Side-chain swaps in a minibinder against a DUF1476 domain-containing protein

The surface that this binder covers is formed mainly by two helical stretches of its target, a DUF1476 domain-containing protein from Alphaproteobacteria. Phenylalanines and valines offer greasy patches there, with acidic and basic side chains around them. The binder, a 77-residue minibinder, lays its second and third helices against this surface.

Target sequence: MSMNDREKAFEAKFAHDEEKRFRAVARRNKLLGYWAAEKLGLSGDAAESYAKDVVVADFVEAGDEDVIRKVLADFQAKGLDLTDRHIRLEIESLSAKVLAELE

Starting binder sequence: MTLQEHFAHLLRRVRRLGEEHPGIDPVEARGRFLDIVFEVMDEVPPGEAVEFRALVRANVRALLDELERLRREARAQ

Computed backbone of the complex, before any changes:
């Protein structure tokens, strides 16, 4: 294998691993969305739509802050006594779950 | 297909969503947008996936604004 071939093989594996990580984060955000939907009193198709909207929020800015802001704002609009700390703890729990699934 | 062709395909599907579902709830519309994004991503070769996601992320606000504009336009007709 030439040096150029080794570079191409490394780049292909990196891209594949990045795709798996991206989809794992999307799954985590969808699970977070279902958790939040339950708190908001949503069910069925409404809960599904909300969960997907949480995933969309992560597309705007990398990292968890956009997702946290969205969910917190929705909780606050509903008058729920849930804080960013509750959301961060759930993200932590779900992150561990989806990371275990990558293995 | 080229990266630009995959993106053009995504844009066409996003526009069709807005045009064909007048009165769709905005939250549901964004959820269907997400479904389209992943369907198109499944068509992108693994070697191009990172670059395509970066292209989508760089344009997500514009895509969502276009979806909302078409949704409102279709509802008004």
């Amino acid at each position: 294998m030439s040096m150029n071939d080794r570079e191409k093989a490394f780049e292909a594996k990196f891209a594949h691993d990045e795709e798996k990580r991206f989809r794992a984060v999307a799954r985590r955000n969808k699970l977070l969305g279902y958790w939040a939907a339950e708190k908001l009193g949503l069910s069925g198709d409404a809960a599904e739509s909300y969960a997907k909207d949480v995933v969309v929020a992560d597309f705007v800015e990398a990292g968890d802050e956009d997702v946290i802001r969205k969910v917190l704002a929705d909780f606050q609009a509903k008058g729920l006594d849930l804080t960013d700390r509750h959301i961060r703890l759930e993200i932590e729990s779900l992150s561990a779950k989806v990371l275990a699934e990558l293995e | 297909m080229t990266l630009q062709e995959h993106f053009a395909h995504l844009l066409r599907r996003v526009r069709r969503l807005g045009e064909e579902h007048p009165g769709i709830d905005p939250v549901e519309a964004r959820g269907r947008f997400l479904d389209i994004v992943f369907e198109v991503m499944d068509e992108v070769p693994p070697g191009e996936a990172v670059e395509f996601r970066a292209l989508v992320r760089a344009n997500v606000r514009a895509l969502l604004d276009e979806l909302e504009r078409l949704r409102r336009e279709a509802r008004a007709q």

Nothing here is measured in a lab: structures and outcomes alike are computed, with each effect judged from the predicted interface. Every swap is made in the binder, and each trial starts from and is compared with the incumbent, the best design so far.

Trial 1 swaps arginine 61 to tyrosine. The variant is predicted to perform far worse than the incumbent, and is dropped. Arg61, on helix 3, only grazes the target's Val60, yet with tyrosine the binder has no reliable placement. So light a contact does not explain the loss.

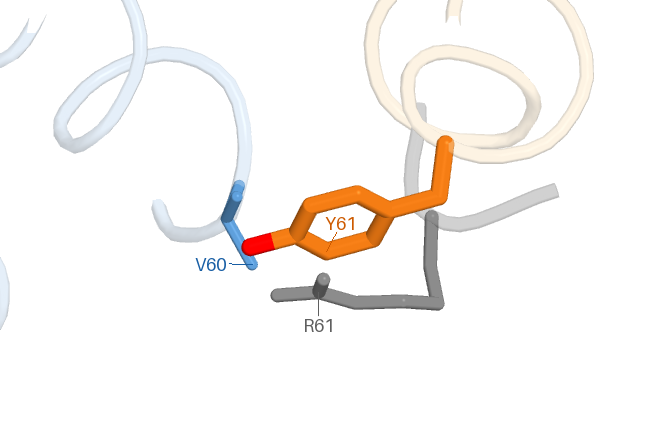
Arginine 61 to tyrosine beside the target's Val60, with the old side chain gray, the new one orange and target residues blue. In every panel, a dashed line is a polar contact in that particular model; the discussion ignores those that don't recur across predictions.

Trial 2 swaps phenylalanine 38 to leucine and arginine 71 to isoleucine. The modelled hold on the target loosens sharply. Phe38, on helix 2, rests against the target's Phe22, Arg23 and Ala26, while Arg71 has no lasting contact. The variant finds no convincing position. Losing the ring is the likelier cause, but the pairing leaves that open, and neither swap is kept.

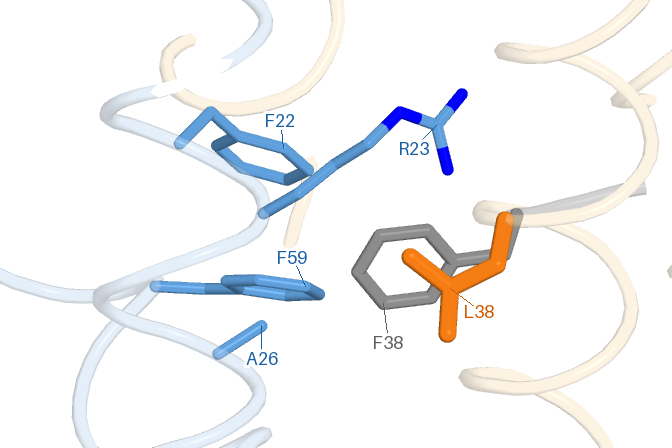
Phenylalanine 38 to leucine, with the target's Phe22, Arg23, Ala26 and Phe59.

Trial 3 swaps valine 27 to threonine and methionine 41 to phenylalanine. Predicted affinity falls steeply, so the incumbent stays. On helix 2, Val27 lies against the target's Ser49 and Asp53, and Met41 against its Phe22. One swap adds polarity and the other a rigid ring; either could be why the variant cannot be placed with confidence.

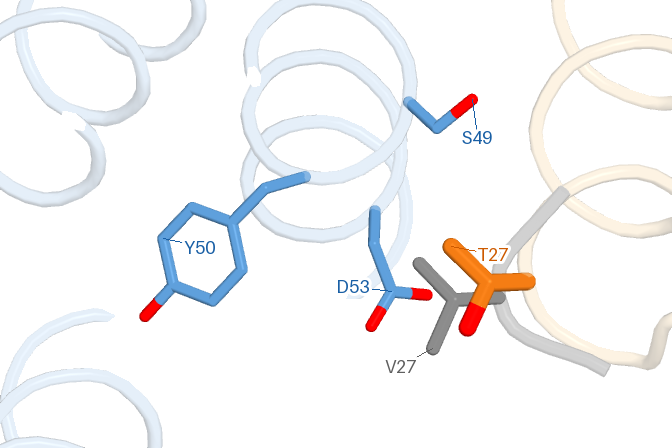
Valine 27 to threonine, with the target's Ser49, Tyr50 and Asp53.

Trial 4 swaps valine 50 to leucine. The binder is expected to bind about as well as before, and the swap is not adopted. Both side chains reach from helix 3 to the target's Glu18, so the extra carbon seems to add little. The binder's Arg53 loses its salt bridge to the target's Glu19, at no evident net cost.

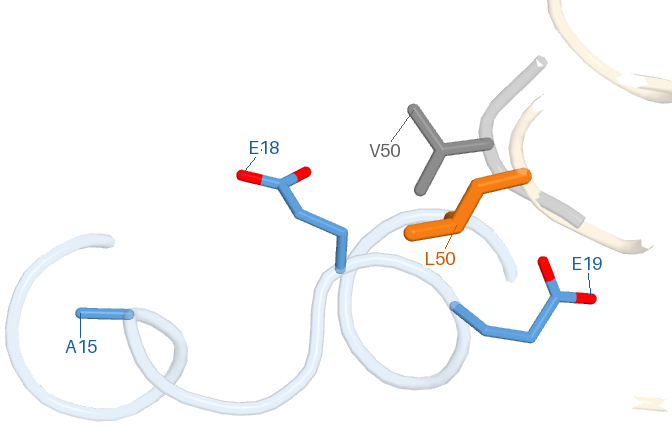
Valine 50 to leucine, with the target's Ala15, Glu18 and Glu19.

Trial 5 swaps methionine 41 to arginine and arginine 57 to tryptophan. This variant is predicted to fall far short of the incumbent, and is discarded. The first swap puts a charge where methionine meets the target's Phe22. The second removes the helix 3 arginine that hydrogen-bonds to the backbone of the target's Asp58 and Phe59. No dependable complex emerges, and the two effects cannot be separated.

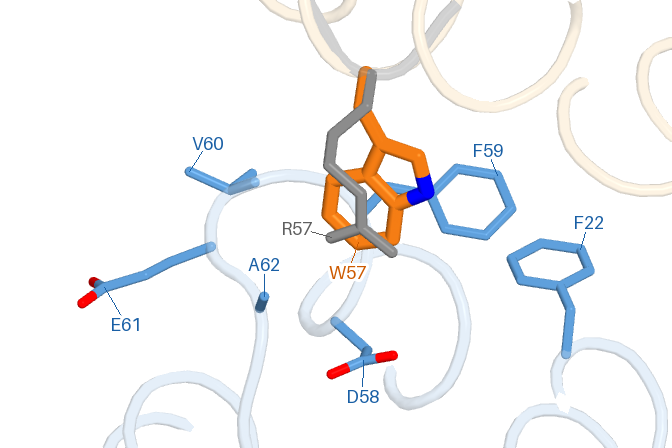
Arginine 57 to tryptophan, laid onto the incumbent's pose, with the target's Phe22 and Asp58 through Ala62.

Trial 6 swaps valine 27 to tyrosine. The computed hold loosens greatly, and valine stays. Its compact side chain fits against the target's Ser49 and Asp53, whereas the tyrosine variant has no settled position. A large ring probably lacks room there.

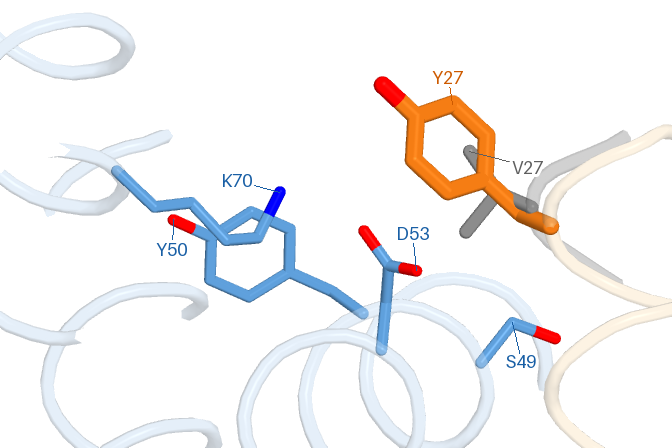
Valine 27 to tyrosine, with the target's Ser49, Tyr50, Asp53 and Lys70.

Trial 7 swaps aspartate 42 to glutamine. Predicted affinity goes far down, and the swap is rejected. Asp42, on helix 2, forms a salt bridge with the target's Arg23. Glutamine can hydrogen-bond but is neutral, and its variant docks unreliably, suggesting that polarity alone is not enough.

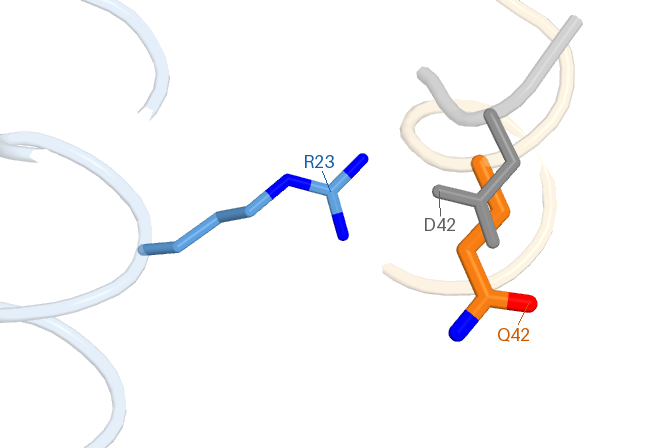
Aspartate 42 to glutamine, with the target's Arg23.

Trial 8 swaps aspartate 42 to tyrosine. The binder is predicted to bind much worse, so aspartate remains. A ring can in principle stack on arginine, but no trustworthy complex appears. Both replacements remove the charge facing the target's Arg23, which points to the salt bridge as what matters.

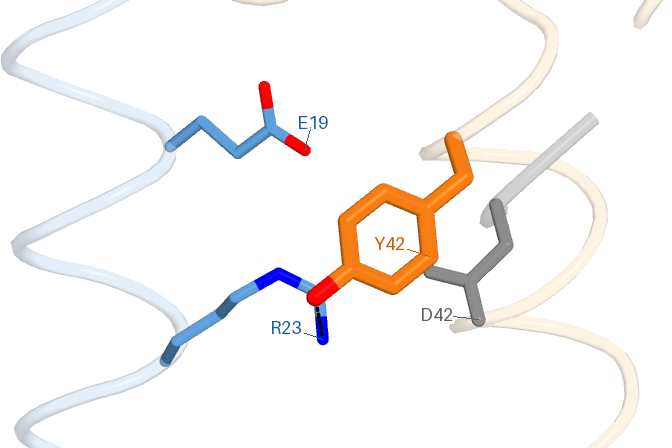
Aspartate 42 to tyrosine, with the target's Glu19 and Arg23.

Trial 9 swaps phenylalanine 38 to tryptophan. In the prediction it performs far worse than the incumbent, and is set aside. Although tryptophan is also aromatic, the binder's placement becomes uncertain. The double ring may be too wide for the space beside the target's Phe22, Arg23 and Ala26.

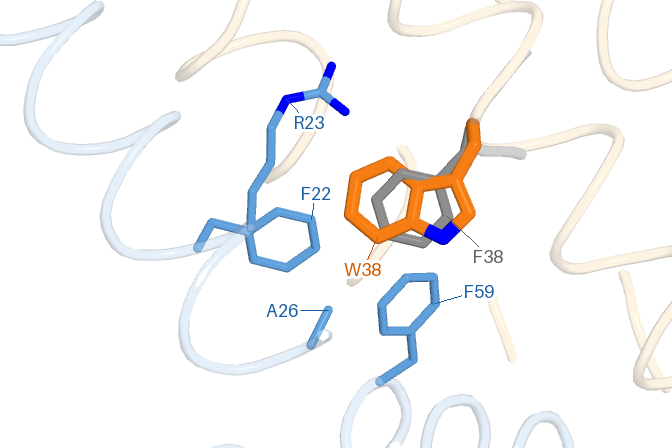
Phenylalanine 38 to tryptophan, with the target's Phe22, Arg23, Ala26 and Phe59.

Trial 10 swaps phenylalanine 38 to glutamate. The modelled hold loosens drastically, and phenylalanine stays. Glutamate might pair with the target's Arg23, but the variant finds no credible position. Presumably a carboxylate, which is costly to pull out of water, cannot replace a ring against the target's Phe22 and Ala26.

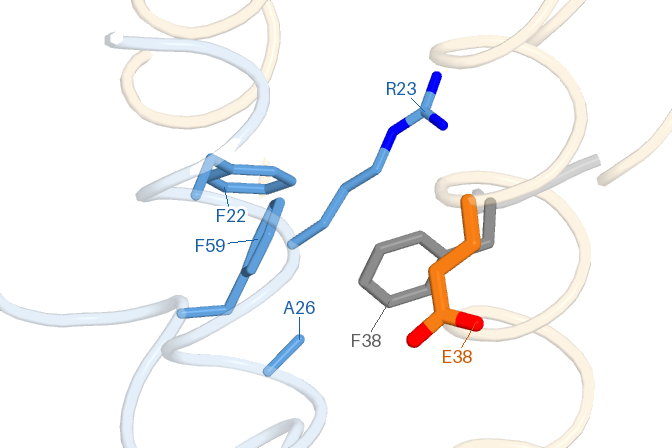
Phenylalanine 38 to glutamate, with the target's Phe22, Arg23, Ala26 and Phe59.

Trial 11 swaps glycine 31 to isoleucine and alanine 49 to serine. Predicted affinity drops heavily, and neither is kept. Gly31, on helix 2, just brushes the target's Lys52, as Ala49, on helix 3, does its Glu19. The variant cannot be docked reliably. Isoleucine may crowd the space that glycine leaves, though serine could share the blame.

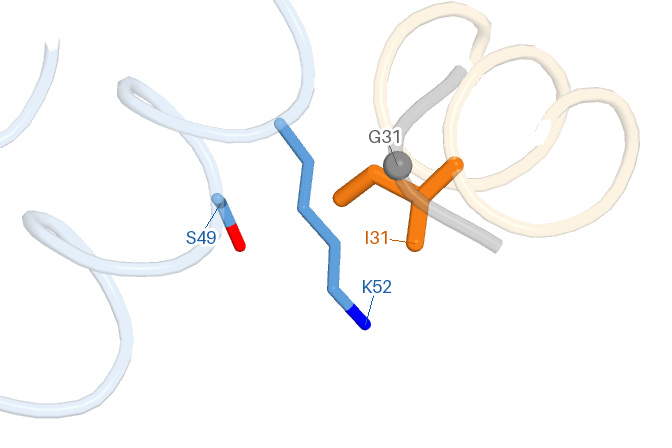
Glycine 31 to isoleucine, with the target's Ser49 and Lys52.

Trial 12 swaps valine 37 to phenylalanine. The binder is predicted to bind better, and this variant becomes the incumbent. From helix 2, valine touches the target's Phe59, while the ring reaches Phe22 as well. The binder's Phe33 also gains the target's Phe59, and its Leu64 the target's Val56. This wider nonpolar contact seems to outweigh two drawbacks: the binder's Met41 slips off the target's Phe22, and its Arg30 nears the target's like-charged Lys70.

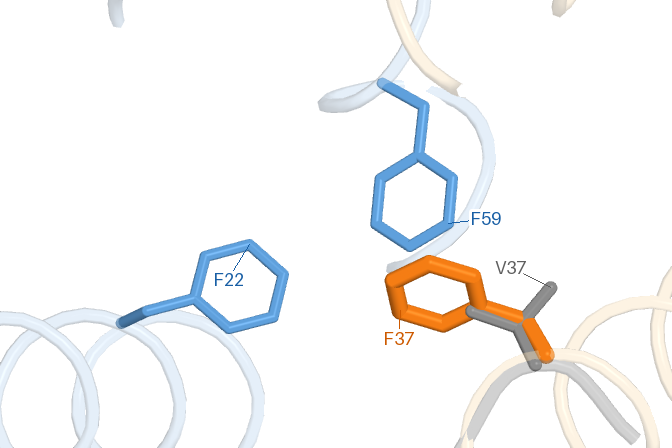
Valine 37 to phenylalanine, with the target's Phe22 and Phe59.

Trial 13 swaps glycine 31 to alanine. The variant is predicted to outperform the incumbent, and replaces it. Where glycine hardly meets the target's Lys52, the new methyl group settles against both Ser49 and Lys52. It plausibly fills a gap too small for the earlier isoleucine, and alanine also favors a helix more than glycine does.

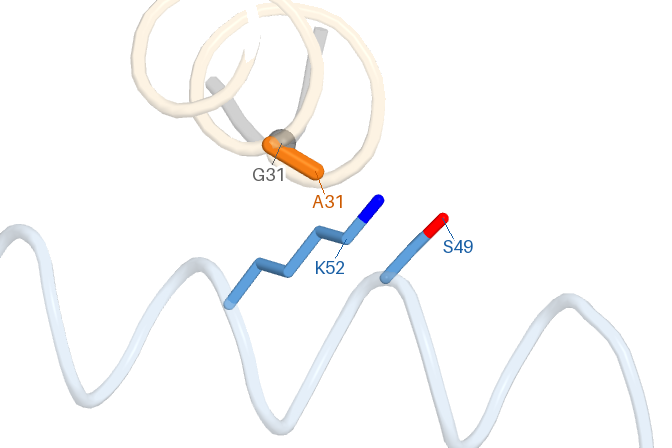
Glycine 31 to alanine, with the target's Ser49 and Lys52.

Trial 14 swaps methionine 41 to leucine. The computed hold loosens a great deal, so methionine stays. Both side chains only skim the target's Glu19 and Arg23, while farther away the binder's Val60 loses contact with the target's Val60. The local contacts do not explain the drop, though every replacement tried here gives up methionine's slender, unbranched shape.

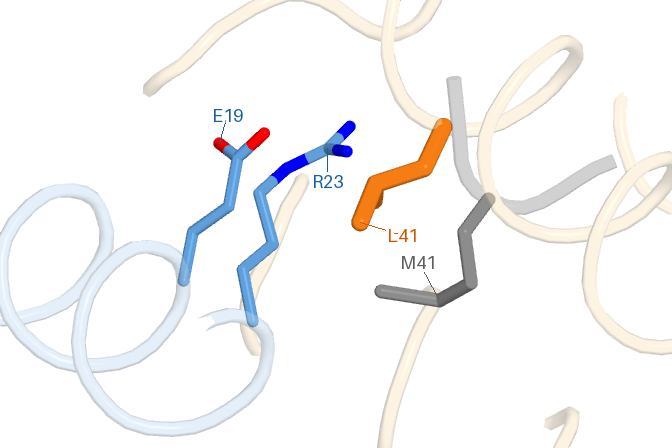
Methionine 41 to leucine, with the target's Glu19 and Arg23.

Trial 15 swaps phenylalanine 37 to leucine and arginine 53 to isoleucine. Predicted affinity goes up, and both are carried forward. Leu37 keeps the target's Phe59 but releases Phe22. Ile53, on helix 3, still touches Phe22 but gives up the salt bridge to the target's Glu19. The binder's Phe38, Met41 and Ala49 gain contact with the target's Ala26, Phe22 and Glu19 respectively, while its Arg57 leaves the target's Phe59. The smaller side chains may let the helices seat more closely, but neither swap can be credited alone.

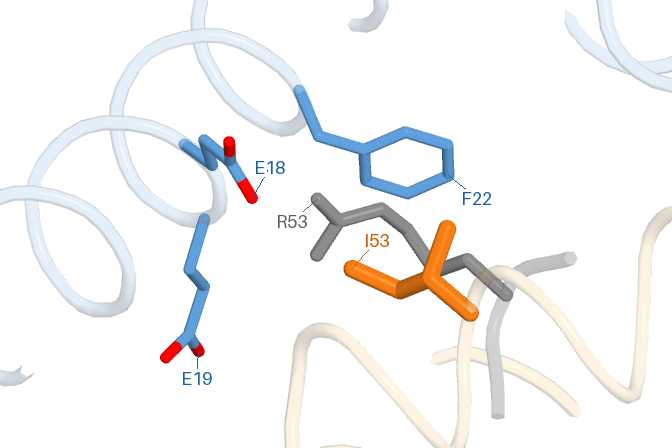
Arginine 53 to isoleucine, with the target's Glu18, Glu19 and Phe22.

Trial 16 swaps isoleucine 53 to tyrosine. The binder is expected to bind worse, and isoleucine is retained. Tyrosine still lies against the target's Phe22, but the binder's Arg57 loses its contact with that ring, while its Arg30 gains the target's Val56. The bulkier side chain may disturb the fit around Phe22.

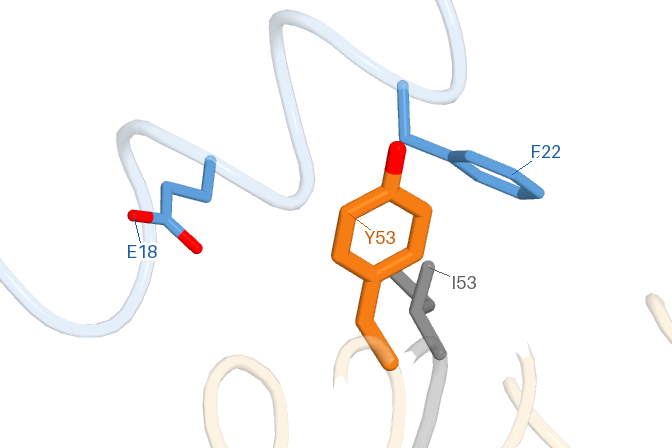
Isoleucine 53 to tyrosine, with the target's Glu18 and Phe22.

Trial 17 swaps leucine 37 to isoleucine. The variant is predicted to perform on par with the incumbent, which stays. Both isomers rest on the target's Phe59, and the binder's Met41 picks up the target's Arg23. The branching pattern seems to matter little here.

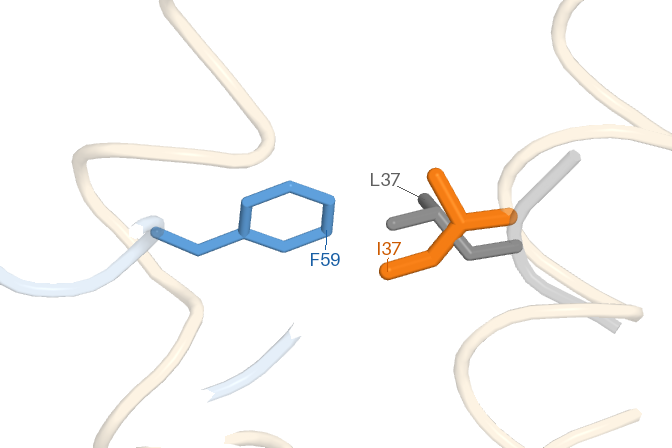
Leucine 37 to isoleucine, with the target's Phe59.

Trial 18 swaps phenylalanine 38 to tyrosine. The modelled hold loosens severely, and the swap is dropped. One added hydroxyl leaves the binder without a reliable placement. Taken with the other replacements here, this suggests that the site by the target's Phe22, Arg23 and Ala26 selects for both phenylalanine's shape and its nonpolar character.

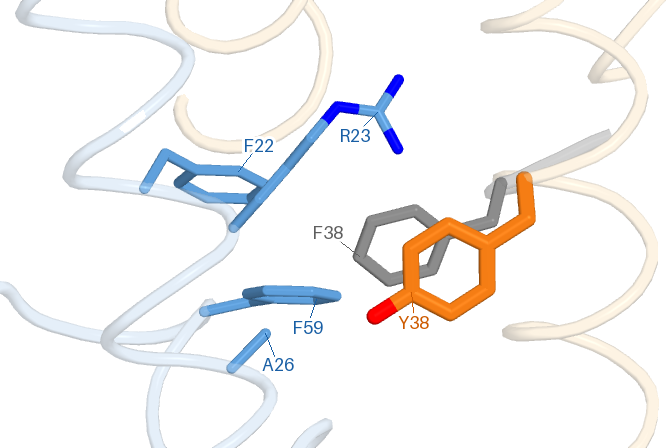
Phenylalanine 38 to tyrosine, laid onto the incumbent's pose, with the target's Phe22, Arg23, Ala26 and Phe59.

Trial 19 swaps glycine 47 to leucine. Predicted affinity stays about the same, so the incumbent stands. Glycine, on helix 3, makes no persistent contact, whereas leucine reaches the target's Ala12. This contact at the rim probably buries too little surface to help.

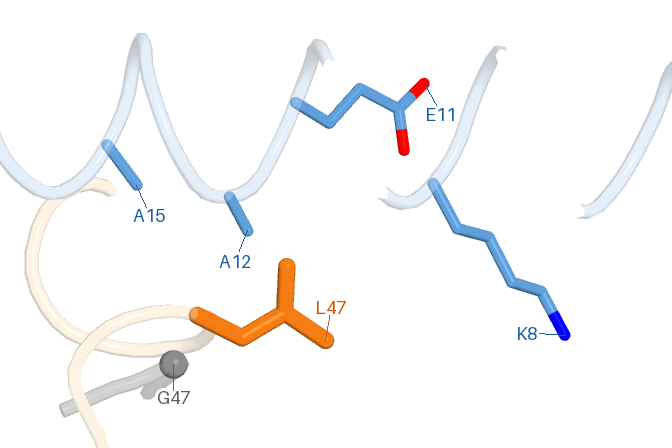
Glycine 47 to leucine, with the target's Lys8, Glu11, Ala12 and Ala15.

The best design overall comes from trial 15 and differs from the start by glycine 31 to alanine, valine 37 to leucine and arginine 53 to isoleucine. It is predicted to bind far better than the starting binder, with a confidently modelled interface.

Final binder sequence: MTLQEHFAHLLRRVRRLGEEHPGIDPVEARARFLDILFEVMDEVPPGEAVEFIALVRANVRALLDELERLRREARAQ

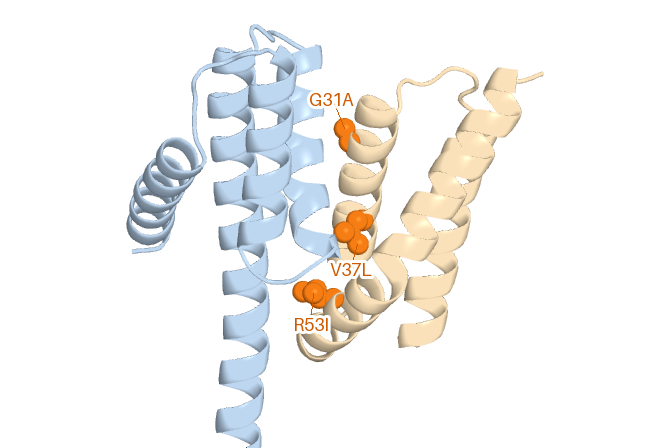
The whole final complex, with the target pale blue, the binder pale orange and the side chains that differ from the start as orange spheres.

The predictions favor a binder that covers the target's Phe22 and Phe59 with closely fitting nonpolar side chains. Around Phe22, they favor phenylalanine at binder position 38, methionine at 41 and isoleucine over tyrosine at 53. Against Phe59, leucine and isoleucine serve about equally at binder position 37, supported by the binder's Leu34 and Val60, which are never swapped. Near the target's Ser49, they favor small side chains: valine at binder position 27 and alanine at 31.

Among the charges, the predictions favor keeping the binder's Asp42 opposite the target's Arg23, and its Arg61, which in the final model pairs with the target's Glu61. The binder's Arg30 and Asp35 also form salt bridges, with the target's Asp53 and Lys52, but their worth is untested; the bridge to the target's Glu19 appears dispensable. What the predictions discourage is replacing Phe38, even with a close relative, neutralizing position 42, or putting tyrosine at 27 or 61. Extra bulk at the rim, at binder positions 47 and 50, brings no predicted gain.